Substitutions in a nanobody against an IS110-like transposase domain

The nanobody covers a helical stretch of its target, along with a neighboring strand and loop. That target is a bacterial transposase IS110-like N-terminal domain-containing protein, and the surface mixes aromatic and small side chains with charged ones. All structures and changes in binding described here come from computation, and none has been checked by experiment.

Target sequence: MNYKQNEKINQVKESTLVVGIDIGSTTQHARAFDWRGIELGKVFPFSNSREGFESFKAWMQHLQDKYKKLDAIVGIEPTGHYWFDLGAYLEDEGILLVMVNPYAVKQTGQ

Starting nanobody: QVQLQESGGGLVQPGGSLRLSCAASGTGASLDAMGWYRQAPGKERELVASIFEGGTTYYAESVEGRFTISRDNVKNTLYLQMNSLKPEDTAMYYCRDYYAESWGQGTQVTVSS

A model of the two together, with the target as the first chain:
Amino acid sequence: MNYKQNEKINQVKESTLVVGIDIGSTTQHARAFDWRGIELGKVFPFSNSREGFESFKAWMQHLQDKYKKLDAIVGIEPTGHYWFDLGAYLEDEGILLVMVNPYAVKQTGQ
Amino acid sequence: QVQLQESGGGLVQPGGSLRLSCAASGTGASLDAMGWYRQAPGKERELVASIFEGGTTYYAESVEGRFTISRDNVKNTLYLQMNSLKPEDTAMYYCRDYYAESWGQGTQVTVSS
Repeated sequence: MNYKQNEKINQVKESTLVVGIDIGSTTQHARAFDWRGIELGKVFPFSNSREGFESFKAWMQHLQDKYKKLDAIVGIEPTGHYWFDLGAYLEDEGILLVMVNPYAVKQTGQ
Repeated sequence: QVQLQESGGGLVQPGGSLRLSCAASGTGASLDAMGWYRQAPGKERELVASIFEGGTTYYAESVEGRFTISRDNVKNTLYLQMNSLKPEDTAMYYCRDYYAESWGQGTQVTVSS
């Protein structure tokens, strides 16, 4: 599993939209970045529901169009199991999901 | 706080048209990321259309080509032009401000002969 996570992260290119999601119990907050880590757009909130996931998908597609991103990778820092419905939705939509290890991120200096 | 008020719903025959309005008011109303949702009796609320800054729009497959989302930033009003209406478009329609996390109270659209 570790190698698949590392391979997915290594797929970040100049044409990749990188999305990080902070998982909450009722509201998720998404931030998008280019390959250099520069934030694109504003923080986008969405509910842990089908209508929220649909709004997130539309927001992500909007940023891909605006910034000429051909693919996207979504990273989450899992908090309990509130991400399970989002994870299933992203898998069904063919959107690449990566679990971010907070300890590993802090170790690498961000 | 952003407050949203929908209007323009009503009874219409199949093939007809309606234009929904959503007036936004309150501190922080920007219309930068807005959506229309609908909920038919006994069904889950579903996304109909979204509009983002710069005018980028996205539509549910079931309404693409028939519905048009737009906004007027001077009037702080979001619109949904609904053409070629079908009985399956019957639902309560809701306006959503994504960044403010606000919902309107809804306006009923009924498509029936």

Residues are numbered sequentially along each chain, not by an antibody scheme. Each mutant is built on and compared with the baseline, the best design up to that point.

What does Glu53Asp do in CDR2, where the glutamate hydrogen-bonds to and rests against target His62 and forms a salt bridge with Lys66? Predicted binding is essentially unchanged, so Glu53 stays. Aspartate loses the packing but keeps both polar links, suggesting that the carboxylate matters more than its reach.

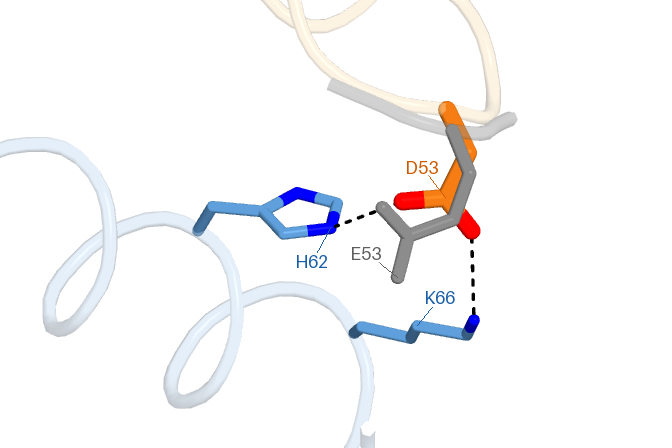
Glu53Asp beside target His62 and Lys66, with the old side chain gray, the new one orange and target residues blue. In every panel, a dashed line is a polar contact in that particular model; the text goes by what most predictions agree on, which may be fewer bonds.

How does Tyr98Phe fare in CDR3, where the tyrosine lies against target Phe44 and Ser55? It is predicted to boost binding and becomes the baseline. Phenylalanine keeps the same neighbors, so the hydroxyl may have taken up room or cost desolvation without a hydrogen bond in return.

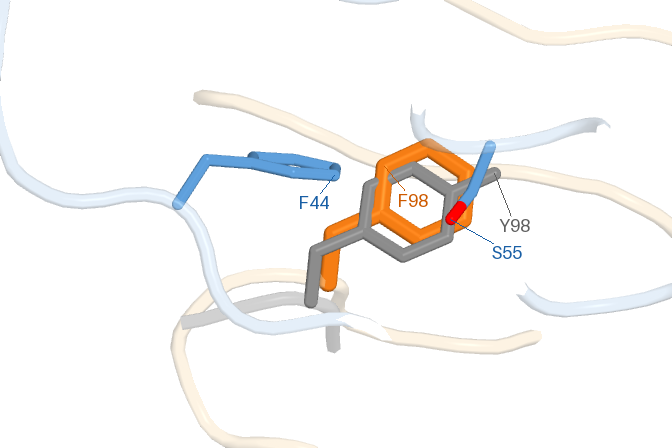
Tyr98Phe with target Phe44 and Ser55.

What follows from Phe52Glu, at a CDR2 ring that sits against target Ala58, Trp59 and His62? The substitution is predicted to destabilize the complex severely. No reliable binding arrangement emerges, probably because a charged group cannot replace a ring on this largely nonpolar patch.

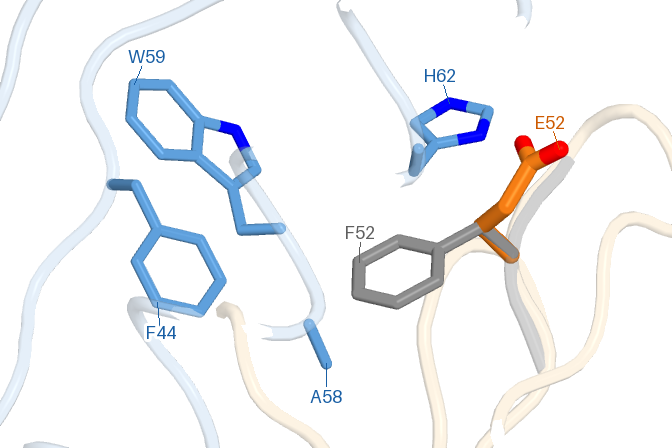
Phe52Glu overlaid on the baseline pose, with target Phe44, Ala58, Trp59 and His62.

What about Phe52Val + Glu101Phe, which changes that same ring and a CDR3 glutamate touching target Pro45? The pair is predicted to diminish binding sharply, and the nanobody cannot be placed with confidence. Valine may be too small for the patch, but the two effects cannot be separated.

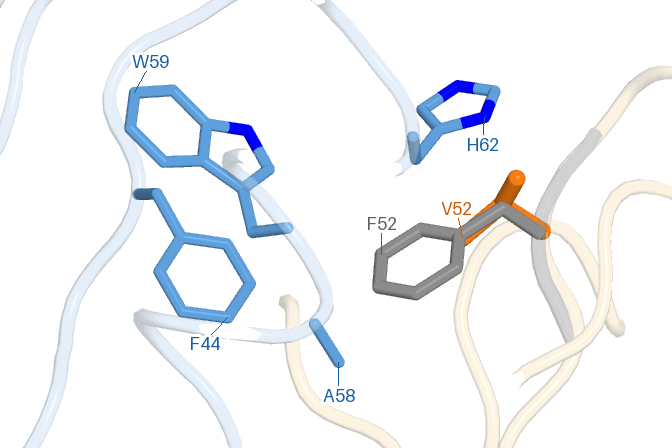
Phe52Val overlaid on the baseline pose, with target Phe44, Ala58, Trp59 and His62.

How does Glu53Ser + Tyr99Ser behave, given that Glu53 pairs with target Lys66 and CDR3's Tyr99 lies across target Lys42, Phe44 and Pro45? A large destabilization is predicted, with no dependable pose. The serines remove a charge and a broad ring together, and either loss could be responsible.

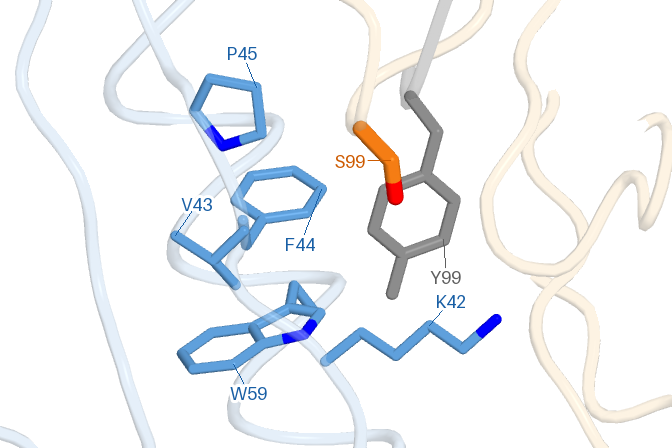
Tyr99Ser with target Lys42, Val43, Phe44, Pro45 and Trp59.

What happens when Phe52Asp replaces the ring on target Ala58, Trp59 and His62? This mutant is predicted to diminish binding greatly, and its placement is uncertain. Like glutamate, aspartate presumably sacrifices nonpolar contact and brings a charge that is costly to bury.

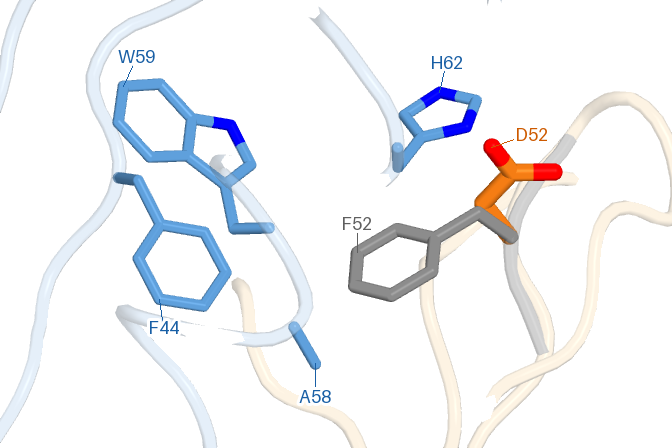
Phe52Asp overlaid on the baseline pose, with target Phe44, Ala58, Trp59 and His62.

What does Gly54Asp bring to a CDR2 position with no persistent target contact? It is predicted to stabilize the complex and joins the baseline. The aspartate only grazes target His62 and Lys66, so the benefit may come from extra negative charge near the lysine rather than from a specific bond.

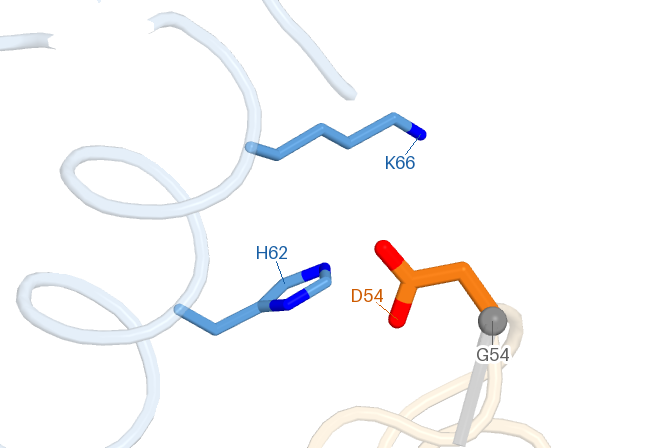
Gly54Asp near target His62 and Lys66.

How does Tyr99Gln compare with the tyrosine spanning target Lys42, Phe44 and Pro45? Glutamine is predicted to diminish binding. It merely brushes target Val43, Phe44 and Pro45, and binder Glu101 stops packing against Pro45. A flexible amide seems a poor substitute for a flat ring here.

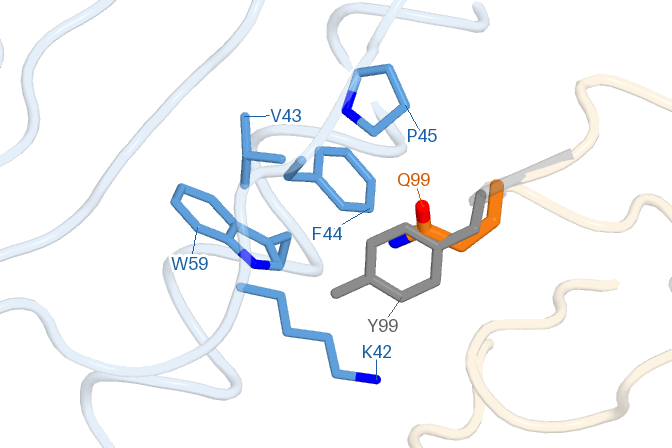
Tyr99Gln with target Lys42, Val43, Phe44, Pro45 and Trp59.

What comes of Phe52Thr + Tyr58Ser, replacing the CDR2 rings that meet target Ala58, Trp59 and His62 and target Gln61, respectively? Together they are predicted to destabilize the complex strongly, leaving no trustworthy pose. Lost packing on the helix is a likely cause, though neither substitution is isolated.

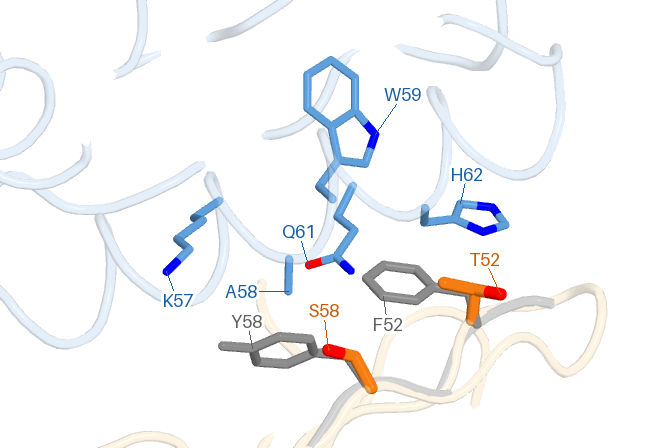
Phe52Thr + Tyr58Ser overlaid on the baseline pose, with target Lys57, Ala58, Trp59, Gln61 and His62.

What is the effect of Phe98Tyr + Glu101Asp, where the phenylalanine touches target Phe44 and Ser55 and the glutamate touches Pro45? The combination is predicted to diminish binding by a wide margin. Tyr98 keeps those neighbors, while Asp101 scarcely reaches Pro45. New contacts appear, including a hydrogen bond from binder Asp54 to target His62, but framework Tyr37 and Leu47 lose their hydrogen bonds to target Glu51 and Glu54. Tyrosine was already less favored at 98, so aspartate cannot take all the blame.

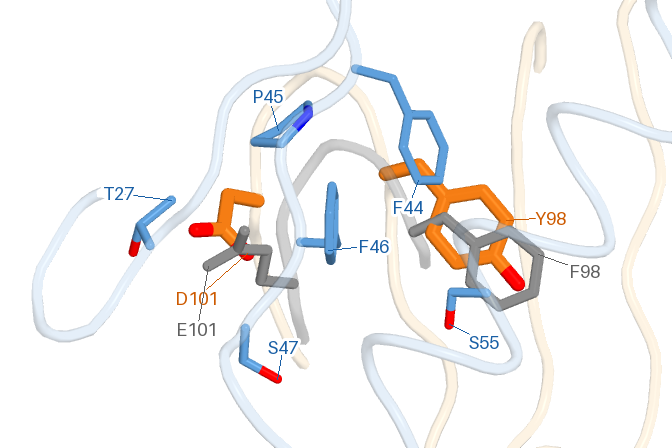
Phe98Tyr + Glu101Asp with target Thr27, Phe44, Pro45, Phe46, Ser47 and Ser55.

Where does Glu53Tyr lead, when the glutamate holds a hydrogen bond to target His62 and a salt bridge to Lys66? It is predicted to destabilize the complex greatly. Tyrosine hydrogen-bonds to Lys66, but the charge pairing and the His62 bond disappear, as does binder Glu101's packing on target Pro45. Since aspartate was tolerated, the site appears to want an acid.

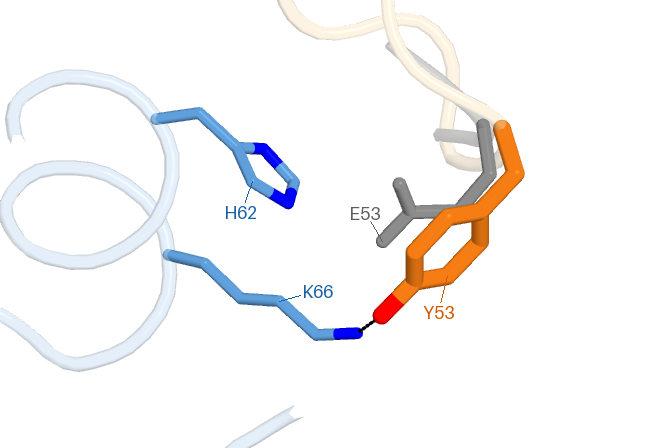
Glu53Tyr beside target His62 and Lys66.

What does Phe98His do at the ring adjoining target Phe44 and Ser55? The prediction shows little change in binding, and Phe98 is retained. Histidine packs against Phe44 alone. Binder Tyr37 moves its hydrogen bond from target Glu51 to Ser55, while binder Asp32 and Arg45 gain salt bridges to target Lys42 and Glu51. These shifts may offset the polarity of the smaller ring.

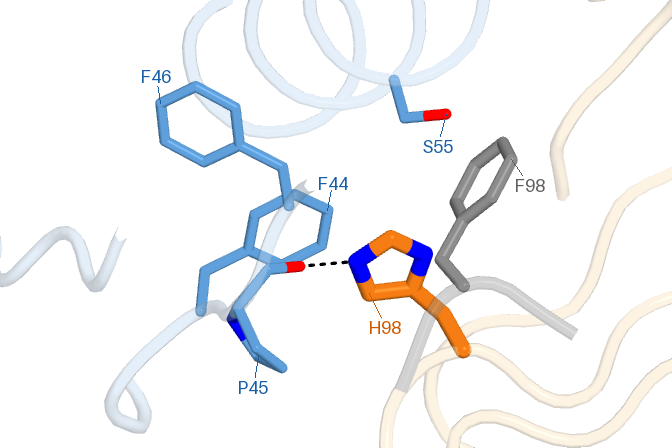
Phe98His with target Phe44, Pro45, Phe46 and Ser55.

How does Tyr58Gln + Phe98Leu turn out, exchanging one ring on target Gln61 and another on target Phe44 and Ser55? The pair is predicted to boost binding, and both substitutions enter the baseline. Gln58 rests on target Ala58 and hydrogen-bonds to its backbone, while Leu98 packs against Phe44. In the framework, Tyr37 switches from target Glu51 to Ser55 and Glu46 gains a salt bridge with target Arg50, although binder Tyr99 and Glu101 lose packing on target Pro45. The nanobody may settle into a better fit, but this mutant alone cannot show which substitution is responsible.

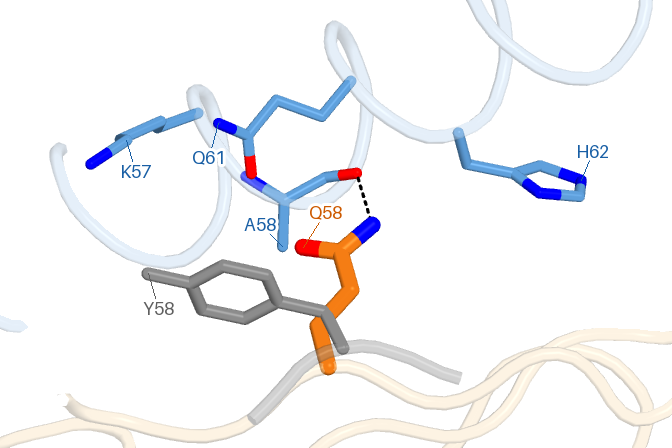
Tyr58Gln with target Lys57, Ala58, Gln61 and His62.

What does Asp32Glu change in CDR1, where the aspartate has no lasting target contact in this baseline? It is predicted to destabilize the complex. The longer side chain does form a salt bridge with target Lys42, so the contacts do not explain the result.

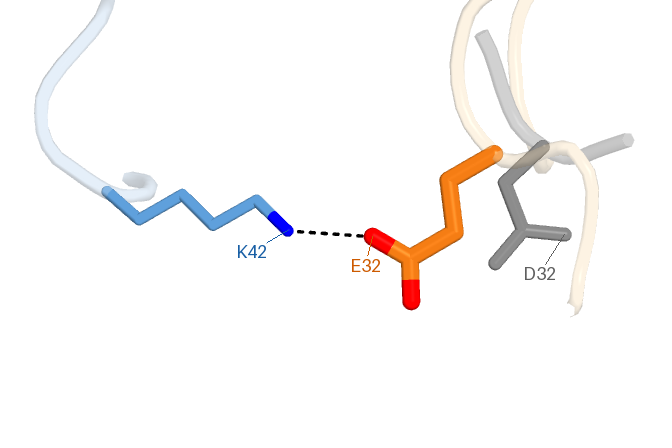
Asp32Glu beside target Lys42.

And Ser30Asp, at another CDR1 position without a regular target partner? Binding is predicted to stay about level, and Ser30 remains. The aspartate finds no partner either, and is probably too far away for its charge to matter.

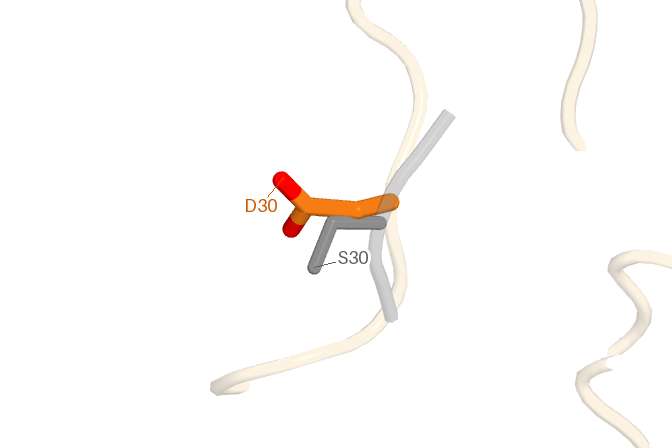
Ser30Asp, with no target residue close enough to be drawn.

What happens with Gln58Tyr, replacing the glutamine that touches target Ala58 and bonds to its backbone? The complex is predicted to be about as stable, so Gln58 is kept. Tyrosine instead lies against target Gln61 and His62 and hydrogen-bonds to Asp65, apparently an even trade. This points to Leu98 as the main source of the earlier paired gain.

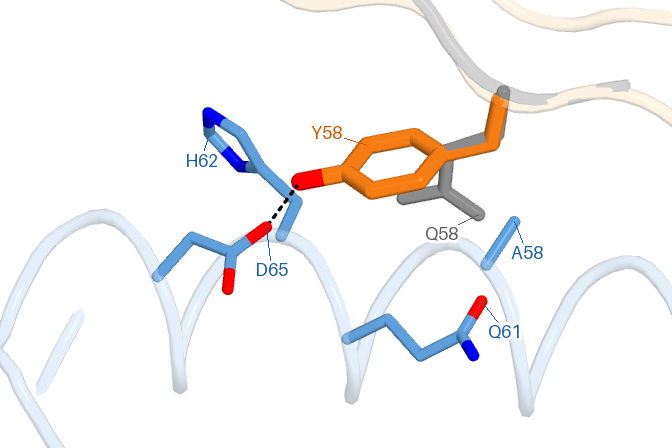
Gln58Tyr with target Ala58, Gln61, His62 and Asp65.

How do Ser30Asp + Gln58Tyr act together, with the serine clear of the target and the glutamine on target Ala58? They make no appreciable difference to predicted binding, and the baseline stands. Asp30 stays out of contact and Tyr58 again meets target Gln61, His62 and Asp65, with no sign of cooperation.

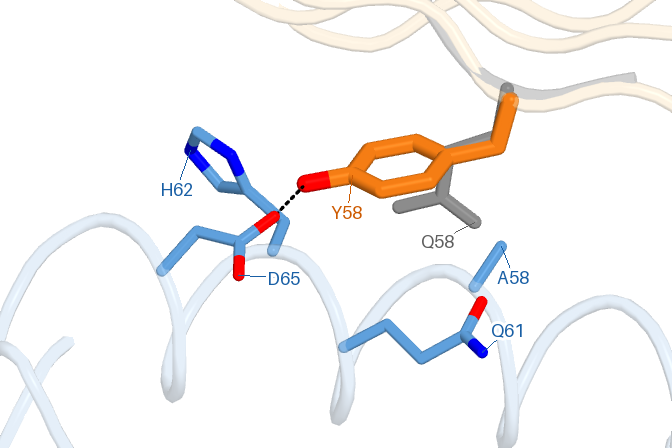
Gln58Tyr in the double mutant, with target Ala58, Gln61, His62 and Asp65.

What does Glu101Asp do alone, now that the glutamate only skims target Thr27 and Pro45? It is predicted to diminish binding steeply. Aspartate packs against Pro45, yet binder Glu46 loses its packing and salt bridge with target Arg50. The charge is conserved, so side-chain length may affect how the nanobody sits.

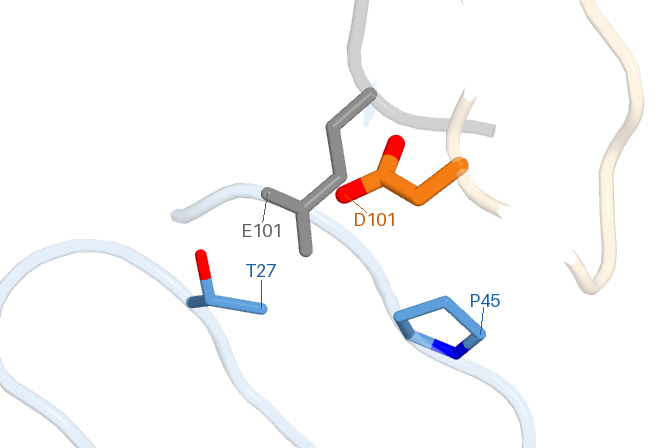
Glu101Asp with target Thr27 and Pro45.

What about Glu101Gly, which removes the side chain lying lightly against target Thr27 and Pro45? A major destabilization is predicted. Glycine makes no steady contact, and the link from binder Glu46 to target Arg50 is lost again. Binder Tyr37 returns from target Ser55 to Glu51, and binder Asp32 pairs with target Lys42. Glu101 may support the shape of CDR3, since its own contacts hardly explain so large an effect.

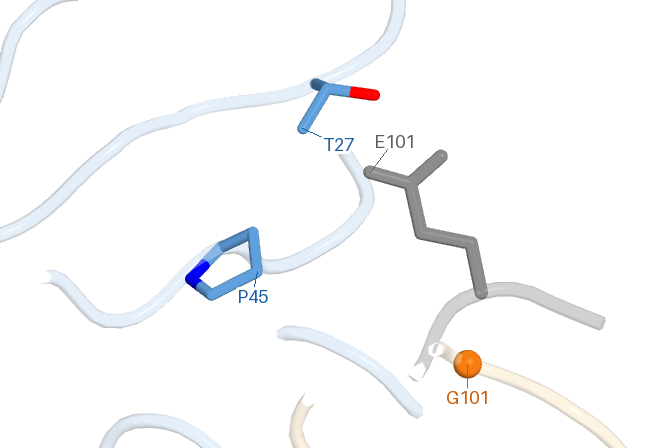
Glu101Gly with target Thr27 and Pro45.

The best design overall carries Gly54Asp + Tyr58Gln + Tyr98Leu relative to the start. It is predicted to bind far better than the starting nanobody, with a confidently modelled interface.

Final nanobody: QVQLQESGGGLVQPGGSLRLSCAASGTGASLDAMGWYRQAPGKERELVASIFEDGTTQYAESVEGRFTISRDNVKNTLYLQMNSLKPEDTAMYYCRDLYAESWGQGTQVTVSS

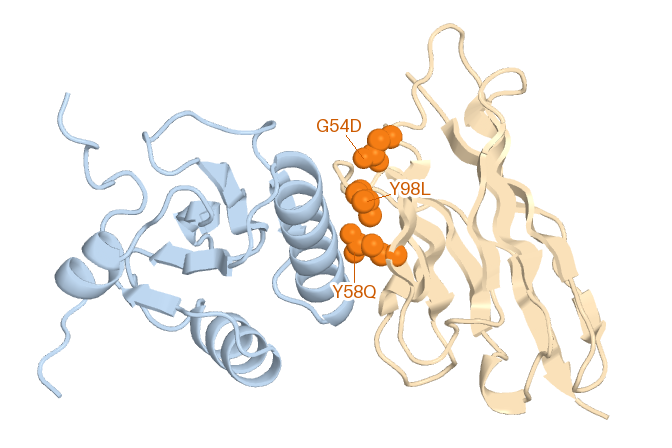
The final complex, with the target pale blue, the nanobody pale orange and side chains that differ from the start as orange spheres.

So what does this target want from a binder? The predictions favor phenylalanine at binder position 52 against target Ala58, Trp59 and His62, and tyrosine at 99 against target Lys42 and Phe44, where it also hydrogen-bonds to Trp59 in the final model. They favor an acid of either length at 53 for target His62 and Lys66, with aspartate beside it at 54. Position 98 appears to suit something smaller than tyrosine against target Phe44, with leucine in the best design. Position 58 accepts glutamine or tyrosine, while 101 favors glutamate despite its light contact.

The framework, left unaltered throughout, also carries part of the modelled interface. Binder Glu44 and Glu46 meet target Arg50, binder Tyr37, Arg45 and Trp103 gather around target Glu51, and binder Leu47 holds target Glu54 through packing and a backbone hydrogen bond.

The predictions argue against acids at 52, tyrosine at 53, glutamine at 99 and shorter residues at 101. They also caution against trusting an added salt bridge, since glutamate at 32 reaches target Lys42 and is still predicted to diminish binding.